Nanobody edits against the ArsR-family regulator ArsR1

The surface this nanobody covered on ArsR1, an ArsR-family transcriptional regulator from Sphingomonadaceae, consisted of two helical stretches and the loop between them. It presented a pair of arginines beside a patch of leucines and a histidine, with acidic residues nearby. All structures here were computed, and each edit's effect on binding was judged from those models rather than measured.

Target sequence: MDSSAMVEALAALGQPTRHDIYRLLARAPEGLPAGEIARHLNVAANTLSSHLGILSRAHLVSSRRAGKQVIYQADTAAASSIGTYLNGLASVTP

Starting nanobody: EVQLVESGGGLVQAGGSLRLSCVASGITISTAFMAWYRQPPGNERDWVATIWRTLISYADSVKGRFTVSRDNAKNTLYLQMNSLEPEDTATYYCWDDDNQIWGQGTLVTVSS

Predicted structure:
Amino acid sequence: MDSSAMVEALAALGQPTRHDIYRLLARAPEGLPAGEIARHLNVAANTLSSHLGILSRAHLVSSRRAGKQVIYQADTAAASSIGTYLNGLASVTP
Amino acid sequence: EVQLVESGGGLVQAGGSLRLSCVASGITISTAFMAWYRQPPGNERDWVATIWRTLISYADSVKGRFTVSRDNAKNTLYLQMNSLEPEDTATYYCWDDDNQIWGQGTLVTVSS
Repeated sequence: MDSSAMVEALAALGQPTRHDIYRLLARAPEGLPAGEIARHLNVAANTLSSHLGILSRAHLVSSRRAGKQVIYQADTAAASSIGTYLNGLASVTP
Repeated sequence: EVQLVESGGGLVQAGGSLRLSCVASGITISTAFMAWYRQPPGNERDWVATIWRTLISYADSVKGRFTVSRDNAKNTLYLQMNSLEPEDTATYYCWDDDNQIWGQGTLVTVSS
């Protein structure tokens, strides 16, 4: 993940609702439909769609079609990359 | 200090039921972002269920058979396991996502 992609990922996670969405999906690794996410987080459907779009463009979530539903999943490899990057910044002597 | 202590595991026949408990200290279970995981012998930990506010989500393999609940007075998270199958044999752990803490686990063995 290059520097520009890293900044985009951090910006995407830096909003409280998007952070909650990501944590929820990370702890429901088989995925959730958008309606379930909206209901559990008490977020309006159009607001959730906008947040999922931002997360998807940042490569933090992905979606798949399962019948009439769209199922969202967290990309946990992306979070691992962010963690490695942040640990590197914290090191005085890399 | 946050601590999680699981209990209620044991040996049970296929088709039977068990109720696991996770007693928490240092956090308030009613608002906590909690999950159950299980580790089958010789395998990695698998996700079982998550509870956070109004969300309760289950792995497909346990949906309809397992139920997560809370007892706020006892600061305890429960996992009610019904219609147990030999494939449910594992050490079960509760997880606090806010503090990134595991419990010590409780062993469930389901005999066929």

In the starting model, the binder's CDR3 residues Asp97 and Asp98 formed salt bridges with target Arg23, and Asp97 also paired with Arg27. Phe33 in CDR1 lay against both arginines. From CDR2, Trp52 and Leu55 covered the area around target Leu24, while Thr50 and framework Trp47 hydrogen-bonded to the Arg27 backbone. Each step was made on the baseline, meaning the best design up to that point.

1. W52Y was predicted to be very harmful. Binder Trp52 had rested against target Asp20, Leu24 and Leu41, and with tyrosine the nanobody could not be placed reliably. The smaller, more polar ring probably could not cover the leucines as the indole had. The starting design remained the baseline.

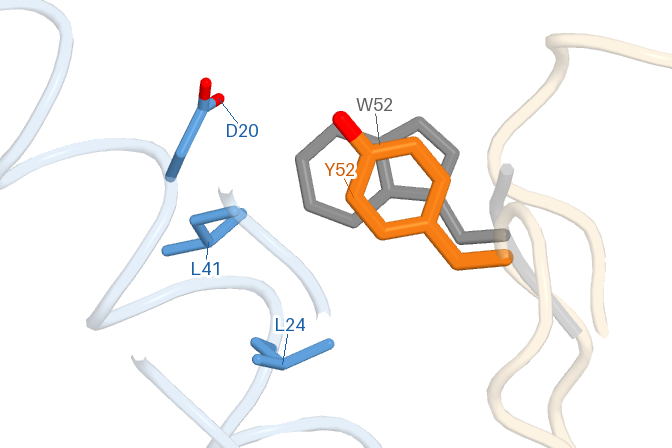
W52Y beside target Asp20, Leu24 and Leu41, with the old side chain gray, the new one orange and target residues blue. In every panel, a dashed line is a polar contact in that particular model; the discussion ignores those that don't recur across predictions.

2. With D97L, the modelled interface deteriorated sharply. Binder Asp97 had paired with both target Arg23 and Arg27, and the variant gave no trustworthy complex. Leucine cannot form salt bridges, so it presumably left two neighbouring positive charges without their shared partner.

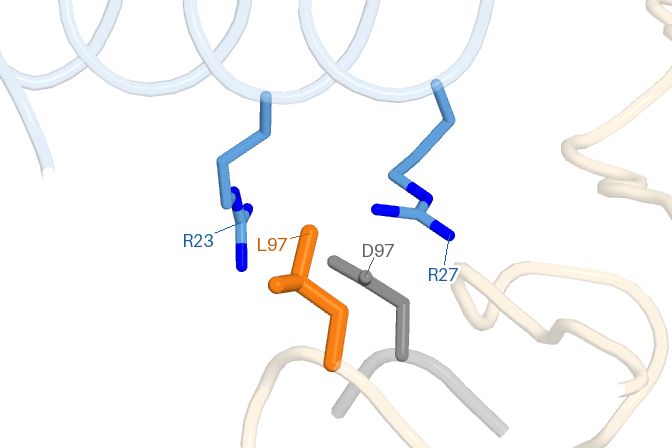
D97L with target Arg23 and Arg27.

3. L55E was expected to reduce affinity greatly. The binder's CDR2 leucine had touched target Leu24 and His40, and its replacement left the binding mode uncertain. A carboxylate is costly to remove from water, which likely made it a poor neighbour for the target leucine.

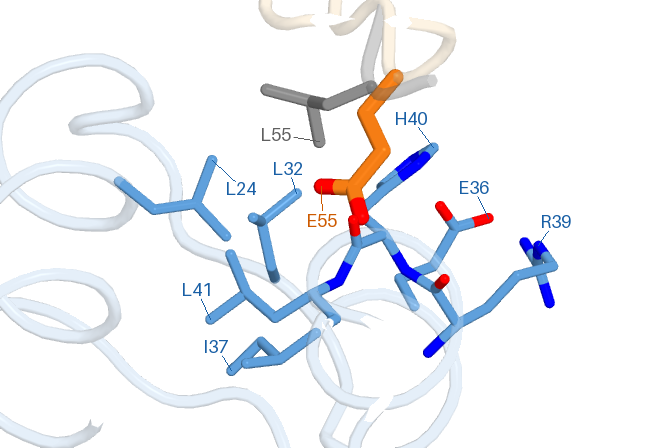
L55E overlaid on the earlier pose, near target Leu24, Glu36, Arg39 and His40.

4. D97E was predicted to be strongly harmful, although it preserved the charge. No dependable arrangement replaced the one in which aspartate bridged target Arg23 and Arg27. This suggested that reach mattered too, since one extra methylene can carry a carboxylate out of position.

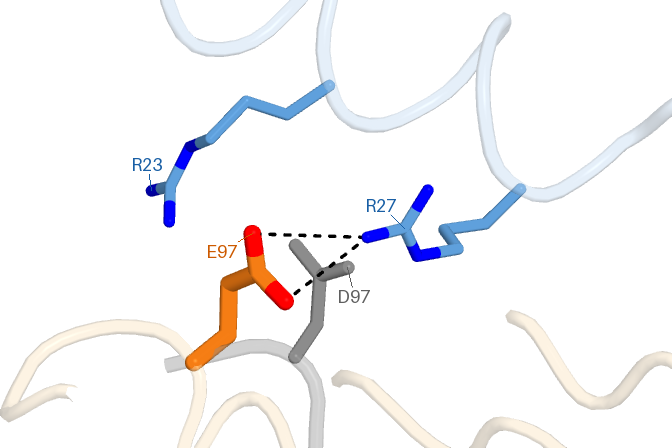
D97E next to target Arg23 and Arg27.

5. After L55T, the modelled interface deteriorated badly, and the nanobody's position became unclear. Threonine is shorter and more polar than the leucine that had met target Leu24 and His40. Together with the glutamate result, this pointed to a need for a sizeable nonpolar side chain.

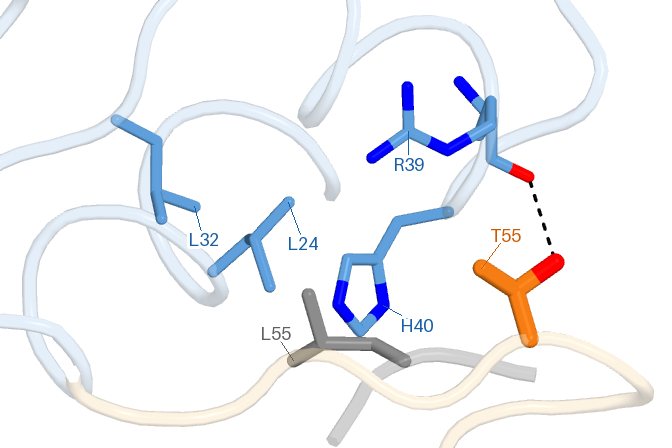
L55T among target Leu24, Leu32, Arg39 and His40.

6. D97S was expected to reduce affinity severely. The prediction did not settle on a convincing complex. Serine can hydrogen-bond, but its short, neutral side chain was apparently no substitute for a carboxylate shared by target Arg23 and Arg27.

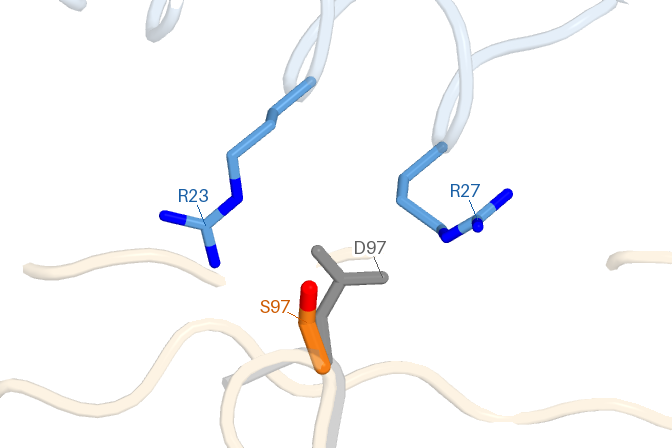
D97S superimposed on the earlier pose, with target Arg23 and Arg27.

7. D98Q was predicted to be highly harmful. Binder Asp98 had supplied another salt bridge to target Arg23, and the neutral amide yielded no reliable placement. The neighbouring Asp97 seemed unable to compensate. The baseline was still the starting design.

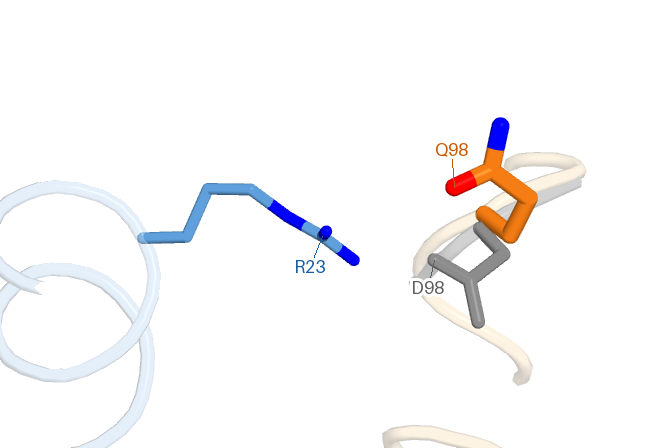
D98Q laid over the earlier pose, beside target Arg23.

8. With F33L, the modelled interface improved. Leucine kept the CDR1 contacts with target Arg23 and Arg27. Elsewhere, binder Trp52 and Arg53 gained contact with target His40, and binder Leu55 with target Glu36, while binder Trp47 stopped leaning on Arg27. The smaller side chain may have let CDR2 settle closer to the helix carrying His40. This design became the baseline.

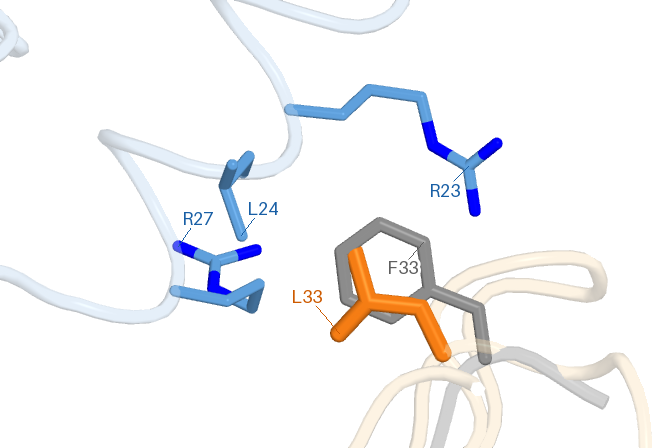
F33L with target Arg23, Leu24 and Arg27.

9. D98E was expected to reduce affinity relative to the new baseline. Glutamate retained the salt bridge to target Arg23, but binder Arg53 lost its contact with target His40. The charge apparently preserved the binding mode, while the extra length may have shifted the fit. Asp98 stayed.

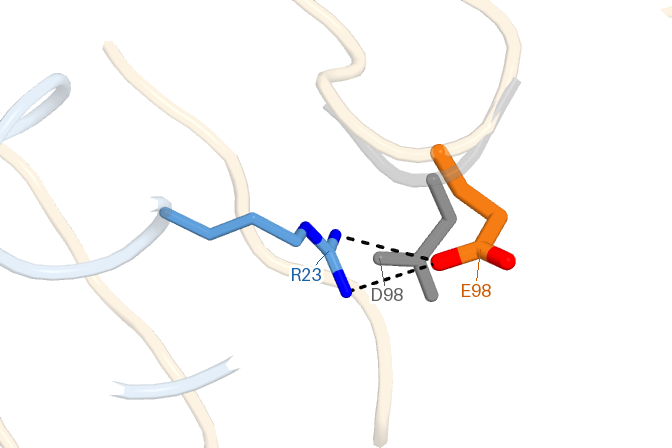
D98E beside target Arg23.

10. L33E made the modelled interface deteriorate drastically. Binder Leu33 had lain against target Arg23 and Arg27, so an acid might have looked attractive, yet no credible complex emerged. Arginine also offers a hydrocarbon stem and a flat face, and this position probably depended on nonpolar contact with those.

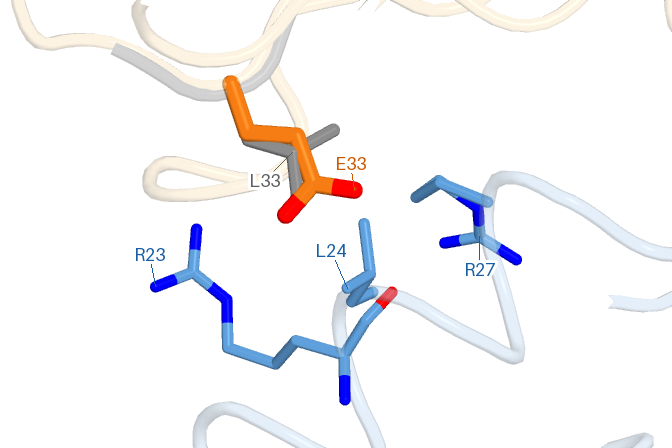
L33E overlaid on the earlier pose, with target Arg23, Leu24 and Arg27.

11. R53Q was predicted to be harmless, though no better. In CDR2, Arg53 had rested on target His40, which glutamine only grazed, and binder Trp52 lost contact with target Leu41. Neither contact appeared decisive in this setting. The baseline kept its arginine.

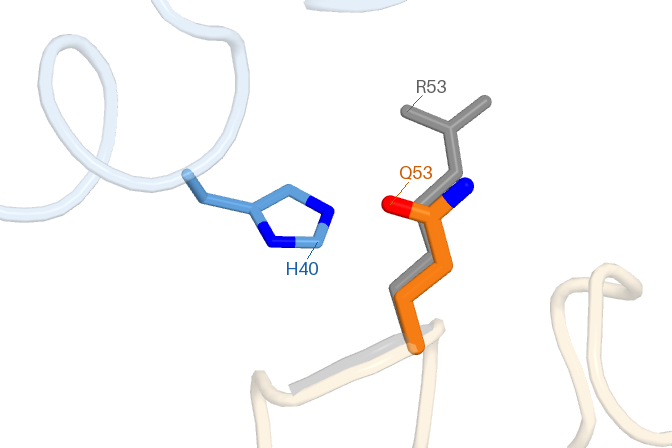
R53Q next to target His40.

12. D98A was expected to reduce affinity substantially. Alanine removed the group that had paired with target Arg23, and the docking became unreliable. Both neutral replacements had now fared very poorly while glutamate had preserved the bridge, implying that negative charge was the main requirement here.

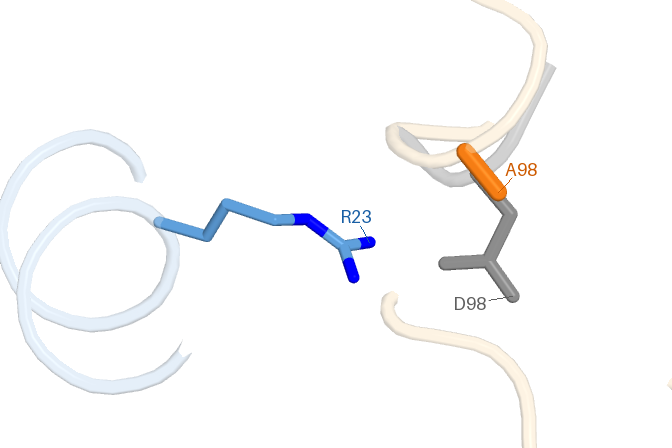
D98A superimposed on the earlier pose, beside target Arg23.

13. W52K was predicted to be severely harmful. In the baseline, binder Trp52 touched target Asp20, Leu24, His40 and Leu41, with a backbone hydrogen bond to His40. Lysine might in principle have paired with Asp20, but it gave no well-defined complex. A thin, charged chain was probably a poor cover for this largely nonpolar patch.

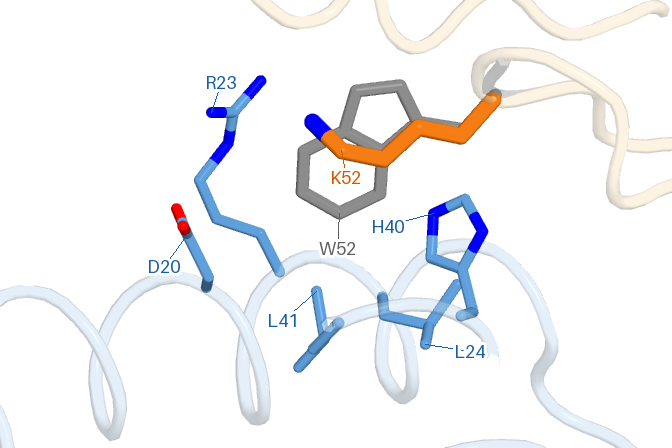
W52K laid over the earlier pose, among target Asp20, Arg23, Leu24, His40 and Leu41.

14. Under L33K, the modelled interface deteriorated steeply, leaving no dependable orientation. Lysine put a positive charge where leucine had met target Arg23 and Arg27, so repulsion was plausible. Since glutamate had also fared badly, a preference for a hydrophobic residue was the more complete explanation.

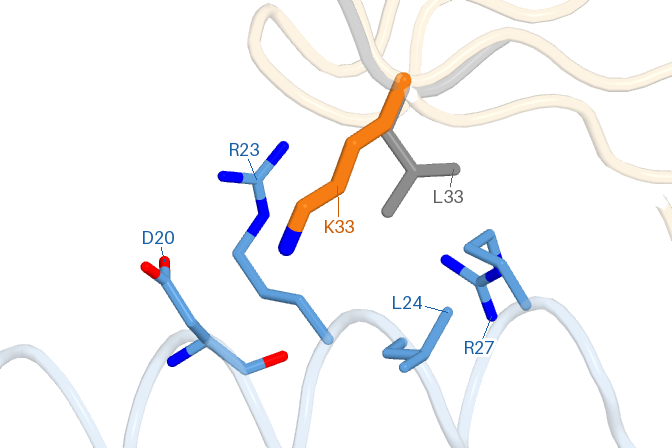
L33K overlaid on the earlier pose, near target Asp20, Arg23, Leu24 and Arg27.

15. W52G was expected to reduce affinity by a wide margin. Glycine removed the whole ring system that had spanned target Asp20, Leu24, His40 and Leu41, and the nanobody had no clear placement. Added loop flexibility may have contributed, but the loss of the indole was common to every replacement here.

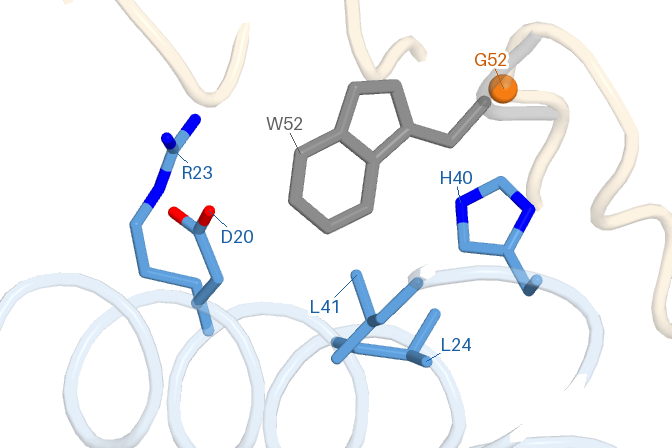
W52G superimposed on the earlier pose, with target Asp20, Arg23, Leu24, His40 and Leu41.

16. R53N left the modelled interface essentially unchanged. Like glutamine, asparagine only brushed target His40, where arginine had made fuller contact. Binder position 53 thus seemed to need neither length nor positive charge. The edit was not carried forward.

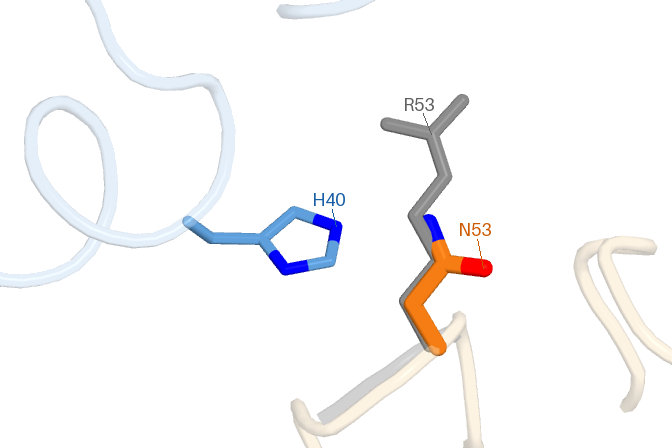
R53N beside target His40.

17. D97N was predicted to be very harmful. Asparagine nearly matches the shape of the aspartate that had bridged target Arg23 and Arg27, yet the complex could not be modelled with confidence. Read alongside D97E, this suggested that the position needed both the charge and the short reach.

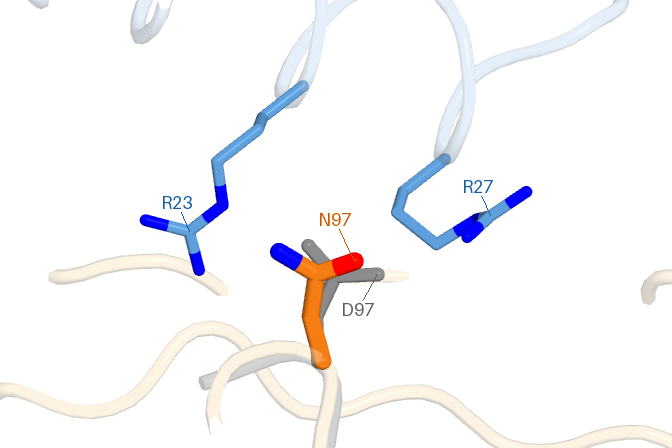
D97N laid over the earlier pose, with target Arg23 and Arg27.

18. With T50L, the modelled interface deteriorated greatly. In CDR2, Thr50 had touched target Arg27 and hydrogen-bonded to its backbone. Leucine contacted target Leu24, Arg27 and Ala28, and binder Trp47 again leaned on Arg27, but the threonine's hydrogen bond was gone. The added bulk probably could not repay the loss of that polar partner, and Thr50 stayed.

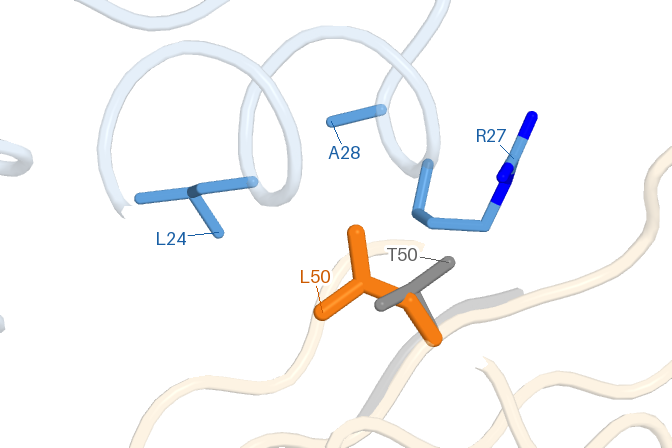
T50L among target Leu24, Arg27 and Ala28.

19. S57I was expected to enhance affinity greatly. The binder's CDR2 serine had scarcely reached target Ala28 and Leu32, whereas isoleucine sat against Ala28. Contacts from binder Arg53 to target His40 and from binder Leu55 to target Glu36 disappeared. Covering a nonpolar part of the target loop with a branched hydrocarbon plausibly outweighed those losses, and the edit was kept.

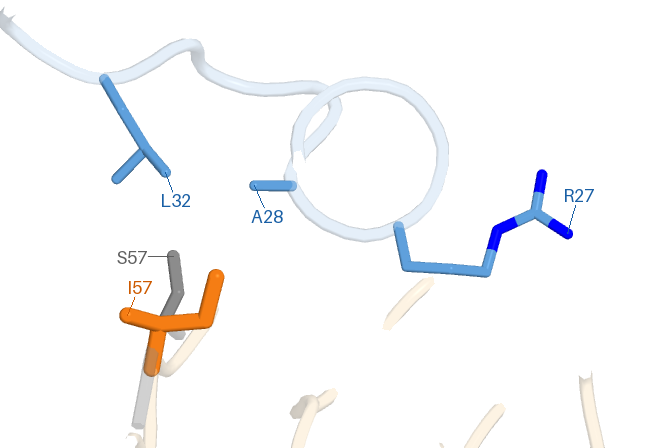
S57I with target Arg27, Ala28 and Leu32.

The best design overall was F33L+S57I, whose interface was confidently predicted and much improved over the start.

Final nanobody: EVQLVESGGGLVQAGGSLRLSCVASGITISTALMAWYRQPPGNERDWVATIWRTLIIYADSVKGRFTVSRDNAKNTLYLQMNSLEPEDTATYYCWDDDNQIWGQGTLVTVSS

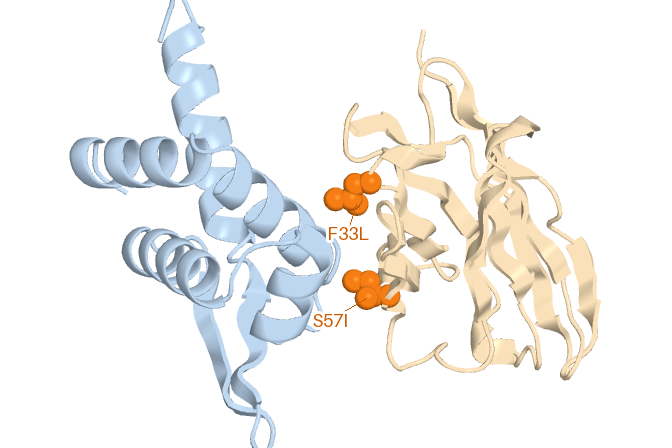
The whole final complex, with the target pale blue, the binder pale orange and the side chains changed by F33L+S57I as orange spheres.

At target Arg23 and Arg27, the predictions favored short acidic side chains at binder positions 97 and 98. Asp97 tolerated none of the replacements tried, and even glutamate was a setback at 98. Alongside them, position 33 did best with a hydrophobic residue, leucine ahead of phenylalanine, and accepted neither charge.

Over target Leu24, His40 and Leu41, the models preferred the binder's broad Trp52 ring and aliphatic Leu55, while position 53 accepted neutral amides. Toward the target loop, they favored binder Ile57 against Ala28 and the small hydroxyl-bearing Thr50 at the Arg27 backbone. In the final model, framework Tyr37 and Trp47 also hydrogen-bonded to target Arg27, and binder Asp60 made a backbone hydrogen bond to target Glu30 despite their like charges, though no step tested these positions.

The changes to avoid, according to these predictions, were neutralizing or lengthening the CDR3 acids, putting charge at positions 33, 52 or 55, shrinking Trp52 or Leu55, and trading the Thr50 hydrogen bond for hydrophobic bulk.